# Substitutions in a minibinder against a bacterial response regulatory domain

The starting design is a 78-residue minibinder that rests helices 1 and 4 against its target, a bacterial response regulatory domain-containing protein. All structures and binding effects described here are computed rather than measured.

Target sequence: MRGNCMSTNQKTVMIIEDETDAAELFGEMMRVNGFRVIKMFSSTPAIPMIAQEKPDVILLDIMMPDISGLEVLRFMQREPELAKIPVIVVSAKSMPSDIKSGLEAGAAVYLTKPVGFQDLKQAVEKVLSNHTA

Starting design: MRELLRLMVLFMASKDSEEKRRLAEEIERRVEEIAEEDGIDVDDFGFDIEELLRNPDDTAQLELRFKNMVRAYRRANQ

On binder helix 1, Leu5, Val9, Met12 and Ala13 cover a largely nonpolar target patch that includes Leu25, Met29, Val32 and Phe117. Helix 4 runs from the target's Pro114 loop, past Leu25, to a polar edge formed by Glu19, Thr20 and Asp21. Each trial makes one substitution in the baseline, the best design so far, which is initially the starting design.

## Glutamate 63 to leucine

Leucine replaces binder Glu63, a helix 4 residue that lies against target Leu25. The substitution is predicted to be harmful. The variant has no reliable modelled pose, so its contacts are unknown, but this site may need a side chain with a polar tip.

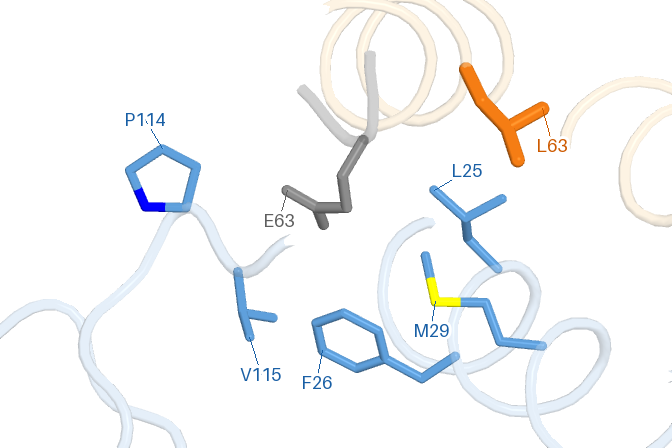
Glutamate 63 to leucine, laid onto the baseline pose, with the old side chain gray, the new one orange and target residues, including Leu25, Pro114 and Val115, blue. Dashes in these pictures mark polar contacts in a single prediction; the text follows the consensus of the predictions, so the two can differ.

## Threonine 59 to isoleucine

Binder Thr59, which only grazes target Gly116 and Phe117, becomes isoleucine. Predicted affinity is about unchanged, and the baseline keeps threonine. Ile59 settles against target Gly116, while binder Arg74 gains a salt bridge to target Glu24. These added contacts bring no evident benefit.

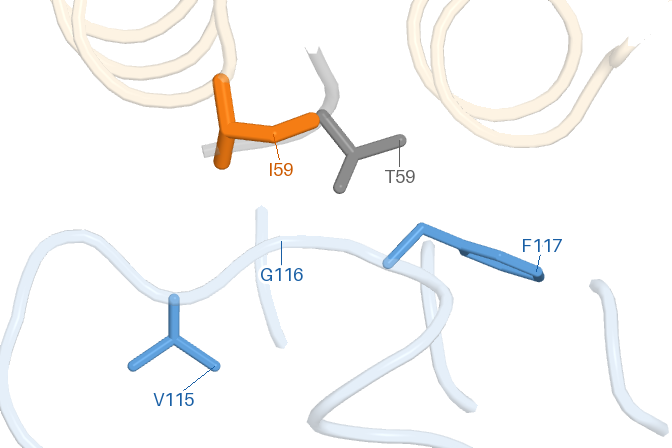
Threonine 59 to isoleucine, beside target Val115, Gly116 and Phe117.

## Leucine 5 to valine

This trial puts valine in place of binder Leu5, which touches target Glu24, Leu25 and Glu28. Predicted affinity decreases. The binder's placement becomes uncertain; valine, being shorter and less favorable in a helix, may fail to fill the space that leucine occupies.

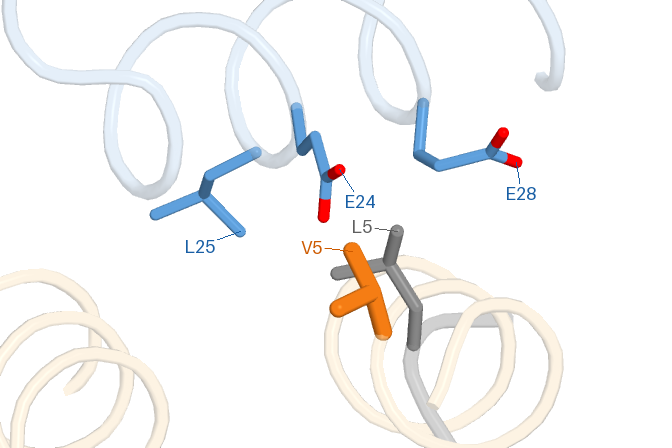
Leucine 5 to valine, with target Glu24, Leu25 and Glu28.

## Arginine 2 to valine

Binder Arg2, whose positive charge sits close to that of target Arg31, is changed to valine. This is predicted to be harmful, and no dependable pose emerges. Removing a repulsion might be expected to help, but target Glu28 is also nearby, and arginine's attraction to it could matter more.

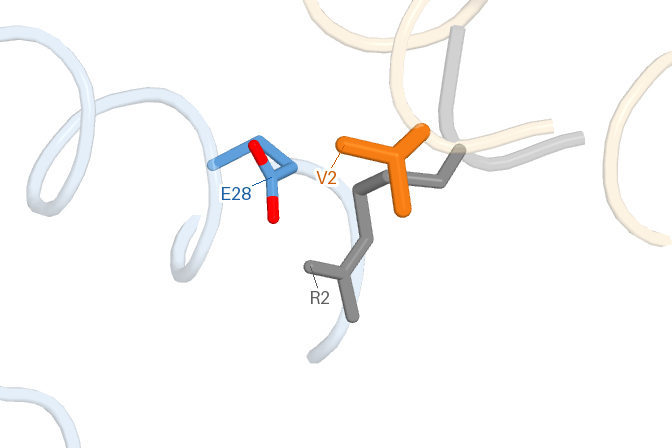
Arginine 2 to valine, near target Glu28.

## Arginine 2 to tyrosine

The same binder arginine, close to target Arg31, becomes tyrosine. Predicted affinity decreases, with the arrangement of the complex left unclear. Since neither a small branched side chain nor a large aromatic one can stand in for arginine, its charge or flexibility probably contributes.

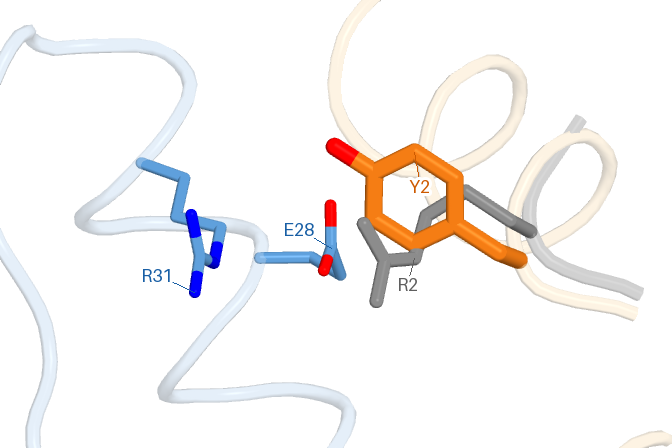
Arginine 2 to tyrosine, near target Glu28 and Arg31.

## Leucine 5 to tyrosine

Tyrosine takes the place of binder Leu5, which lies along target Glu24, Leu25 and Glu28. The change is predicted to be harmful. No trustworthy contacts can be assigned to the ring, which may be too bulky for the gap. Together with the valine result, this suggests a site suited to leucine's size and shape.

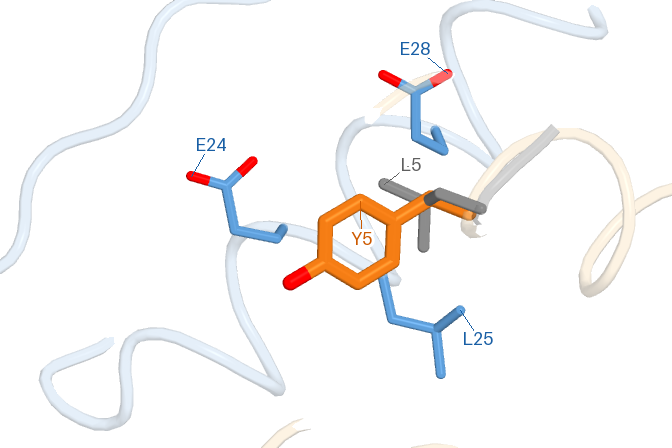
Leucine 5 to tyrosine, with target Glu24, Leu25 and Glu28.

## Valine 9 to glutamate

Binder Val9, nestled among target Glu28, Met29, Val32 and Phe117, becomes glutamate. Predicted affinity decreases, and the binder cannot be placed with confidence. A carboxylate here would probably have to shed water in mostly nonpolar surroundings while also facing the negative charge of target Glu28.

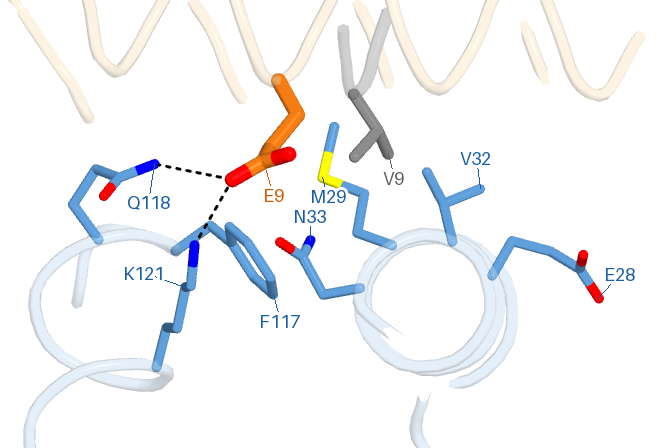
Valine 9 to glutamate, among target residues including Glu28, Met29, Val32 and Phe117.

## Alanine 60 to serine

Serine replaces binder Ala60, whose methyl group meets target Pro114. The substitution is predicted to be harmful. The resulting pose is too uncertain to interpret, though proline's nonpolar ring would plausibly be a poorer partner for a hydroxyl, and serine also favors helices less than alanine does.

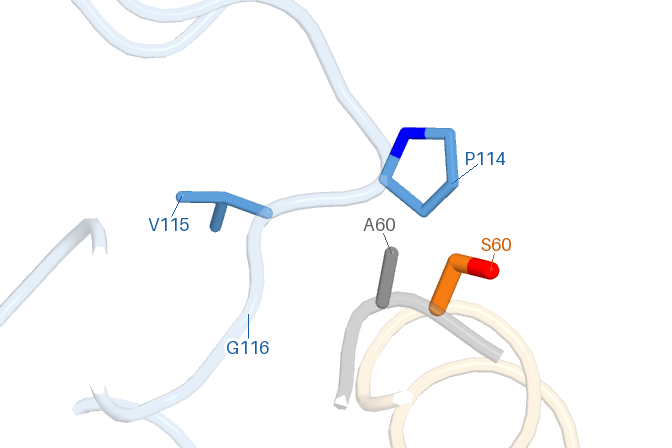
Alanine 60 to serine, laid onto the baseline pose beside target Pro114, Val115 and Gly116.

## Arginine 71 to asparagine

Binder Arg71 forms a salt bridge with target Asp21, and this trial changes it to asparagine. Predicted affinity decreases. There is no firm picture of the new interface, but a short, neutral amide cannot preserve the charge pair, which likely explains the loss.

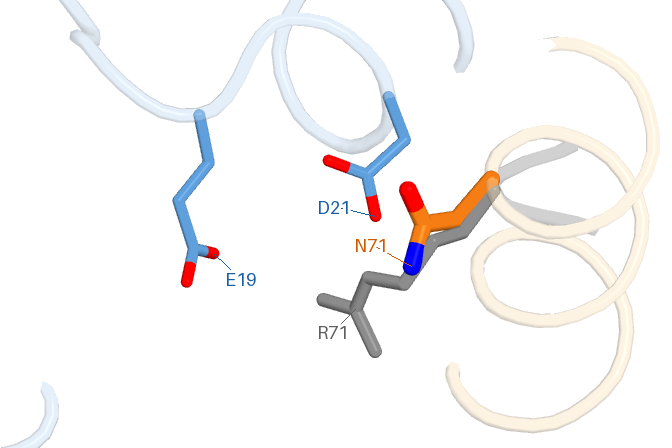
Arginine 71 to asparagine, laid onto the baseline pose near target Glu19 and Asp21.

## Arginine 74 to phenylalanine

Phenylalanine replaces binder Arg74, which leans on target Thr20. This change is predicted to be harmful and leaves the binding geometry in doubt. An aromatic ring with no hydrogen-bonding groups may be a poor match for this polar edge of the target.

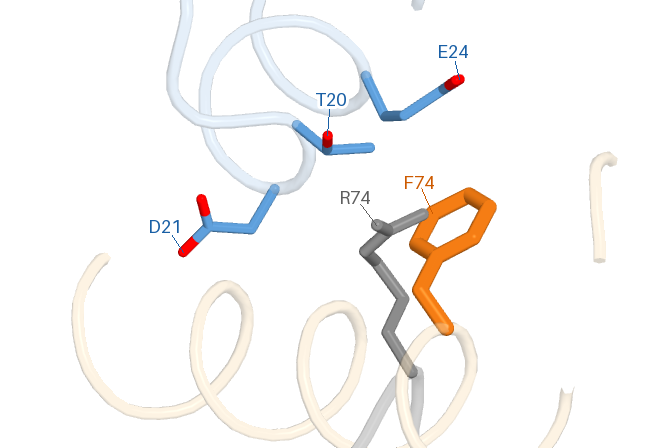
Arginine 74 to phenylalanine, with target Thr20, Asp21 and Glu24.

## Lysine 67 to tyrosine

Binder Lys67, which makes a salt bridge to target Glu19 and lies across Asp21 and Ala22, becomes tyrosine. Predicted affinity decreases. Without a credible pose, the cause could be either the missing positive charge or the bulk of the ring.

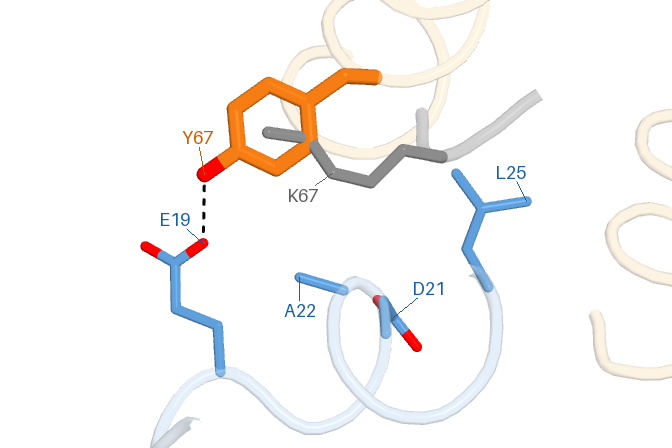
Lysine 67 to tyrosine, with target Glu19, Asp21, Ala22 and Leu25.

## Valine 70 to tyrosine

This trial exchanges binder Val70, in contact with target Asp21, for tyrosine. The substitution is predicted to be harmless but offers no clear gain, so it is not kept. Tyr70 still touches target Asp21. Elsewhere, binder Arg6 gains a salt bridge to target Glu28 while binder Lys67 loses its bridge to target Glu19, changes that may offset each other.

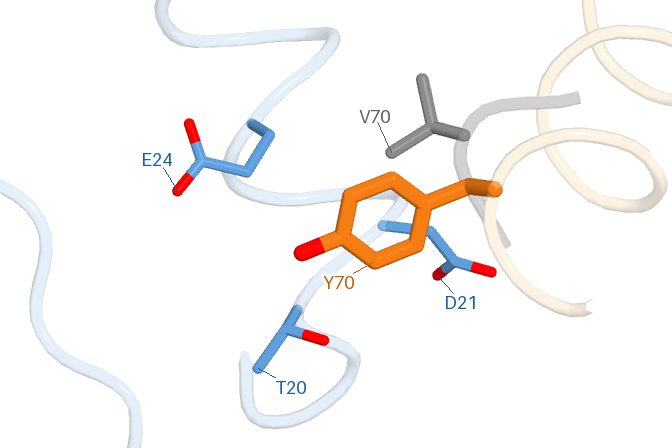
Valine 70 to tyrosine, beside target Thr20, Asp21 and Glu24.

## Lysine 67 to alanine

Alanine replaces binder Lys67, the charge partner of target Glu19 and a neighbor of target Asp21 and Ala22. The change is predicted to be harmful, and the modelled complex is unreliable. Alanine is unlikely to crowd anything, so the loss of lysine's long, positively charged side chain is the simplest explanation for both substitutions here.

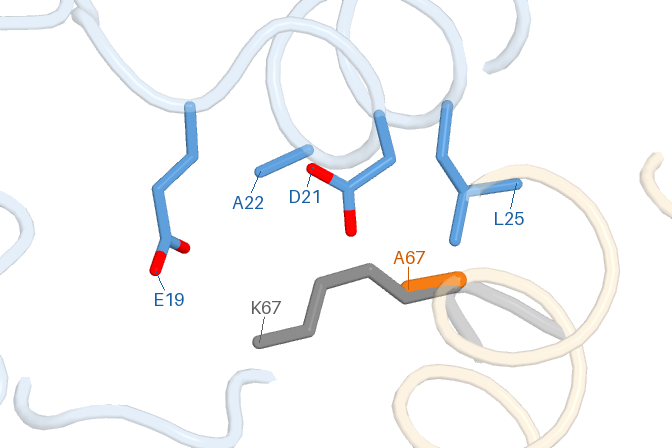
Lysine 67 to alanine, laid onto the baseline pose with target Glu19, Asp21, Ala22 and Leu25.

## Methionine 69 to valine

Binder Met69, a helix 4 residue with no consistent contact with the target, becomes valine. Predicted affinity increases, and this variant replaces the starting design as the baseline. Val69 makes no lasting target contact either, so contacts do not explain the gain. An indirect effect on how the binder's helices fit together is possible.

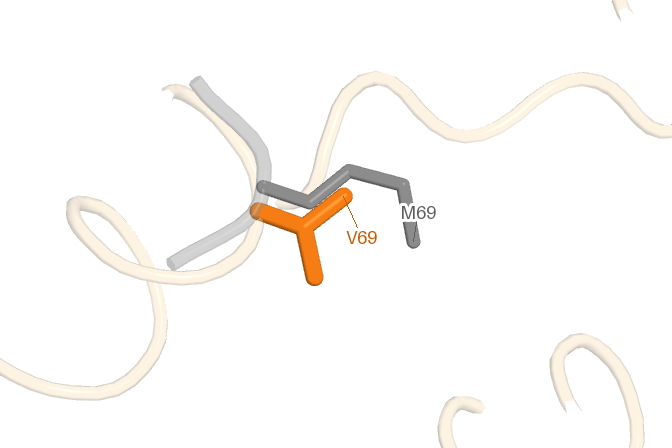
Methionine 69 to valine, with no target residue near enough to be drawn.

## Glutamate 63 to asparagine

In the baseline carrying Val69, binder Glu63 hydrogen-bonds to the backbone of target Val115, and this trial changes it to asparagine. Predicted affinity increases greatly, and the substitution is carried forward.

Asn63 also hydrogen-bonds to the Val115 backbone and adds contact with target Pro114. A shorter, neutral amide probably fits this loop more closely and costs less to bury than a carboxylate. Leucine, tried in the starting design, also removes the charge but has no side-chain hydrogen bond to offer, which may explain the opposite outcomes.

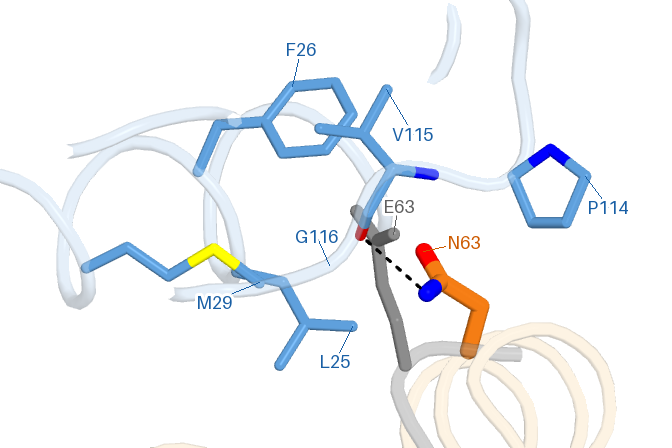
Glutamate 63 to asparagine, with target residues including Leu25, Pro114 and Val115.

## Valine 70 to glutamate

Glutamate replaces binder Val70, which now touches both Asp21 and Glu24 of the target. The substitution is predicted to be very harmful, and the baseline keeps valine. No convincing pose is found, but repulsion from the two acidic target residues is a likely cause. The earlier tolerance of tyrosine points to charge more than size.

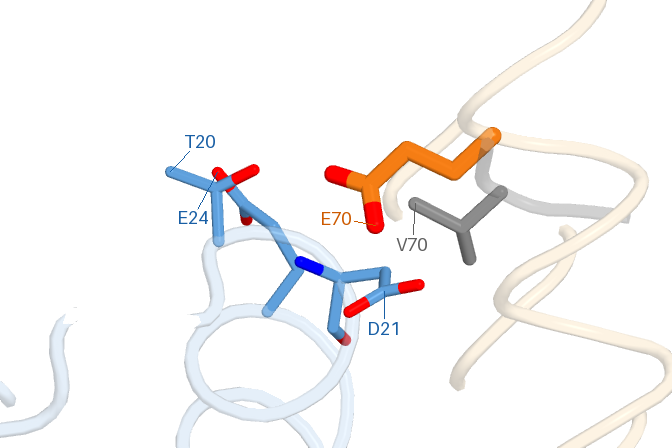
Valine 70 to glutamate, laid onto the baseline pose beside target Thr20, Asp21 and Glu24.

## Arginine 74 to glutamine

Binder Arg74, still resting against target Thr20, becomes glutamine. This is predicted to be helpful, and the substitution joins the baseline. Gln74 keeps the contact with Thr20 and adds a hydrogen bond to it. The amide seems to have suitable reach and polarity for this partner, whereas phenylalanine's ring cannot form such a bond.

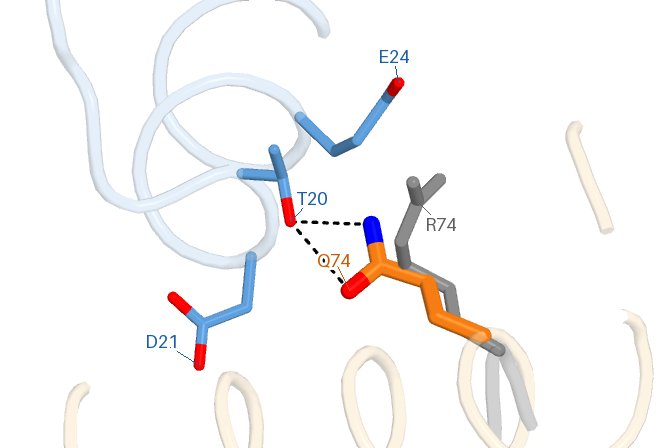
Arginine 74 to glutamine, with target Thr20, Asp21 and Glu24.

## The resulting design

The best design combines methionine 69 to valine, glutamate 63 to asparagine and arginine 74 to glutamine. Its predicted affinity is far higher than that of the starting design, and its interface is modelled with confidence.

Final design: MRELLRLMVLFMASKDSEEKRRLAEEIERRVEEIAEEDGIDVDDFGFDIEELLRNPDDTAQLNLRFKNVVRAYQRANQ

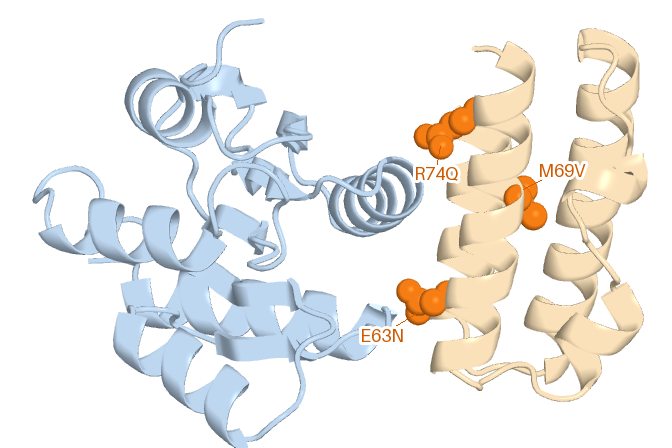
The whole final complex, with the target pale blue, the binder pale orange and the side chains that differ from the start as orange spheres.

## What this target wants from a binder

Over the target patch formed by Leu25, Met29, Val32 and Phe117, the predictions favor well-fitted nonpolar side chains. Binder Val9, Met12, Ala13 and Phe66 cover it, with Leu5 alongside, although only positions 5 and 9 are tested. At the target's Pro114 loop, they favor alanine over serine at binder position 60 and, most strongly, asparagine at 63, a short neutral residue able to hydrogen-bond to the target backbone.

Around the target's acidic residues, the predictions favor keeping positive charges: in the final model, binder Arg2, Lys67 and Arg71 pair with target Glu28, Glu19 and Asp21, respectively. Binder position 74 does best with glutamine facing target Thr20, and position 70 accepts uncharged valine or tyrosine. Valine is preferred to methionine at binder position 69 for reasons the contacts do not reveal.

The binder changes to avoid, according to the predictions, are negative charge at position 9 and especially 70, removal of the positive charge at 2, 67 or 71, a shorter or bulkier replacement for Leu5, and purely hydrophobic side chains at 63 or 74.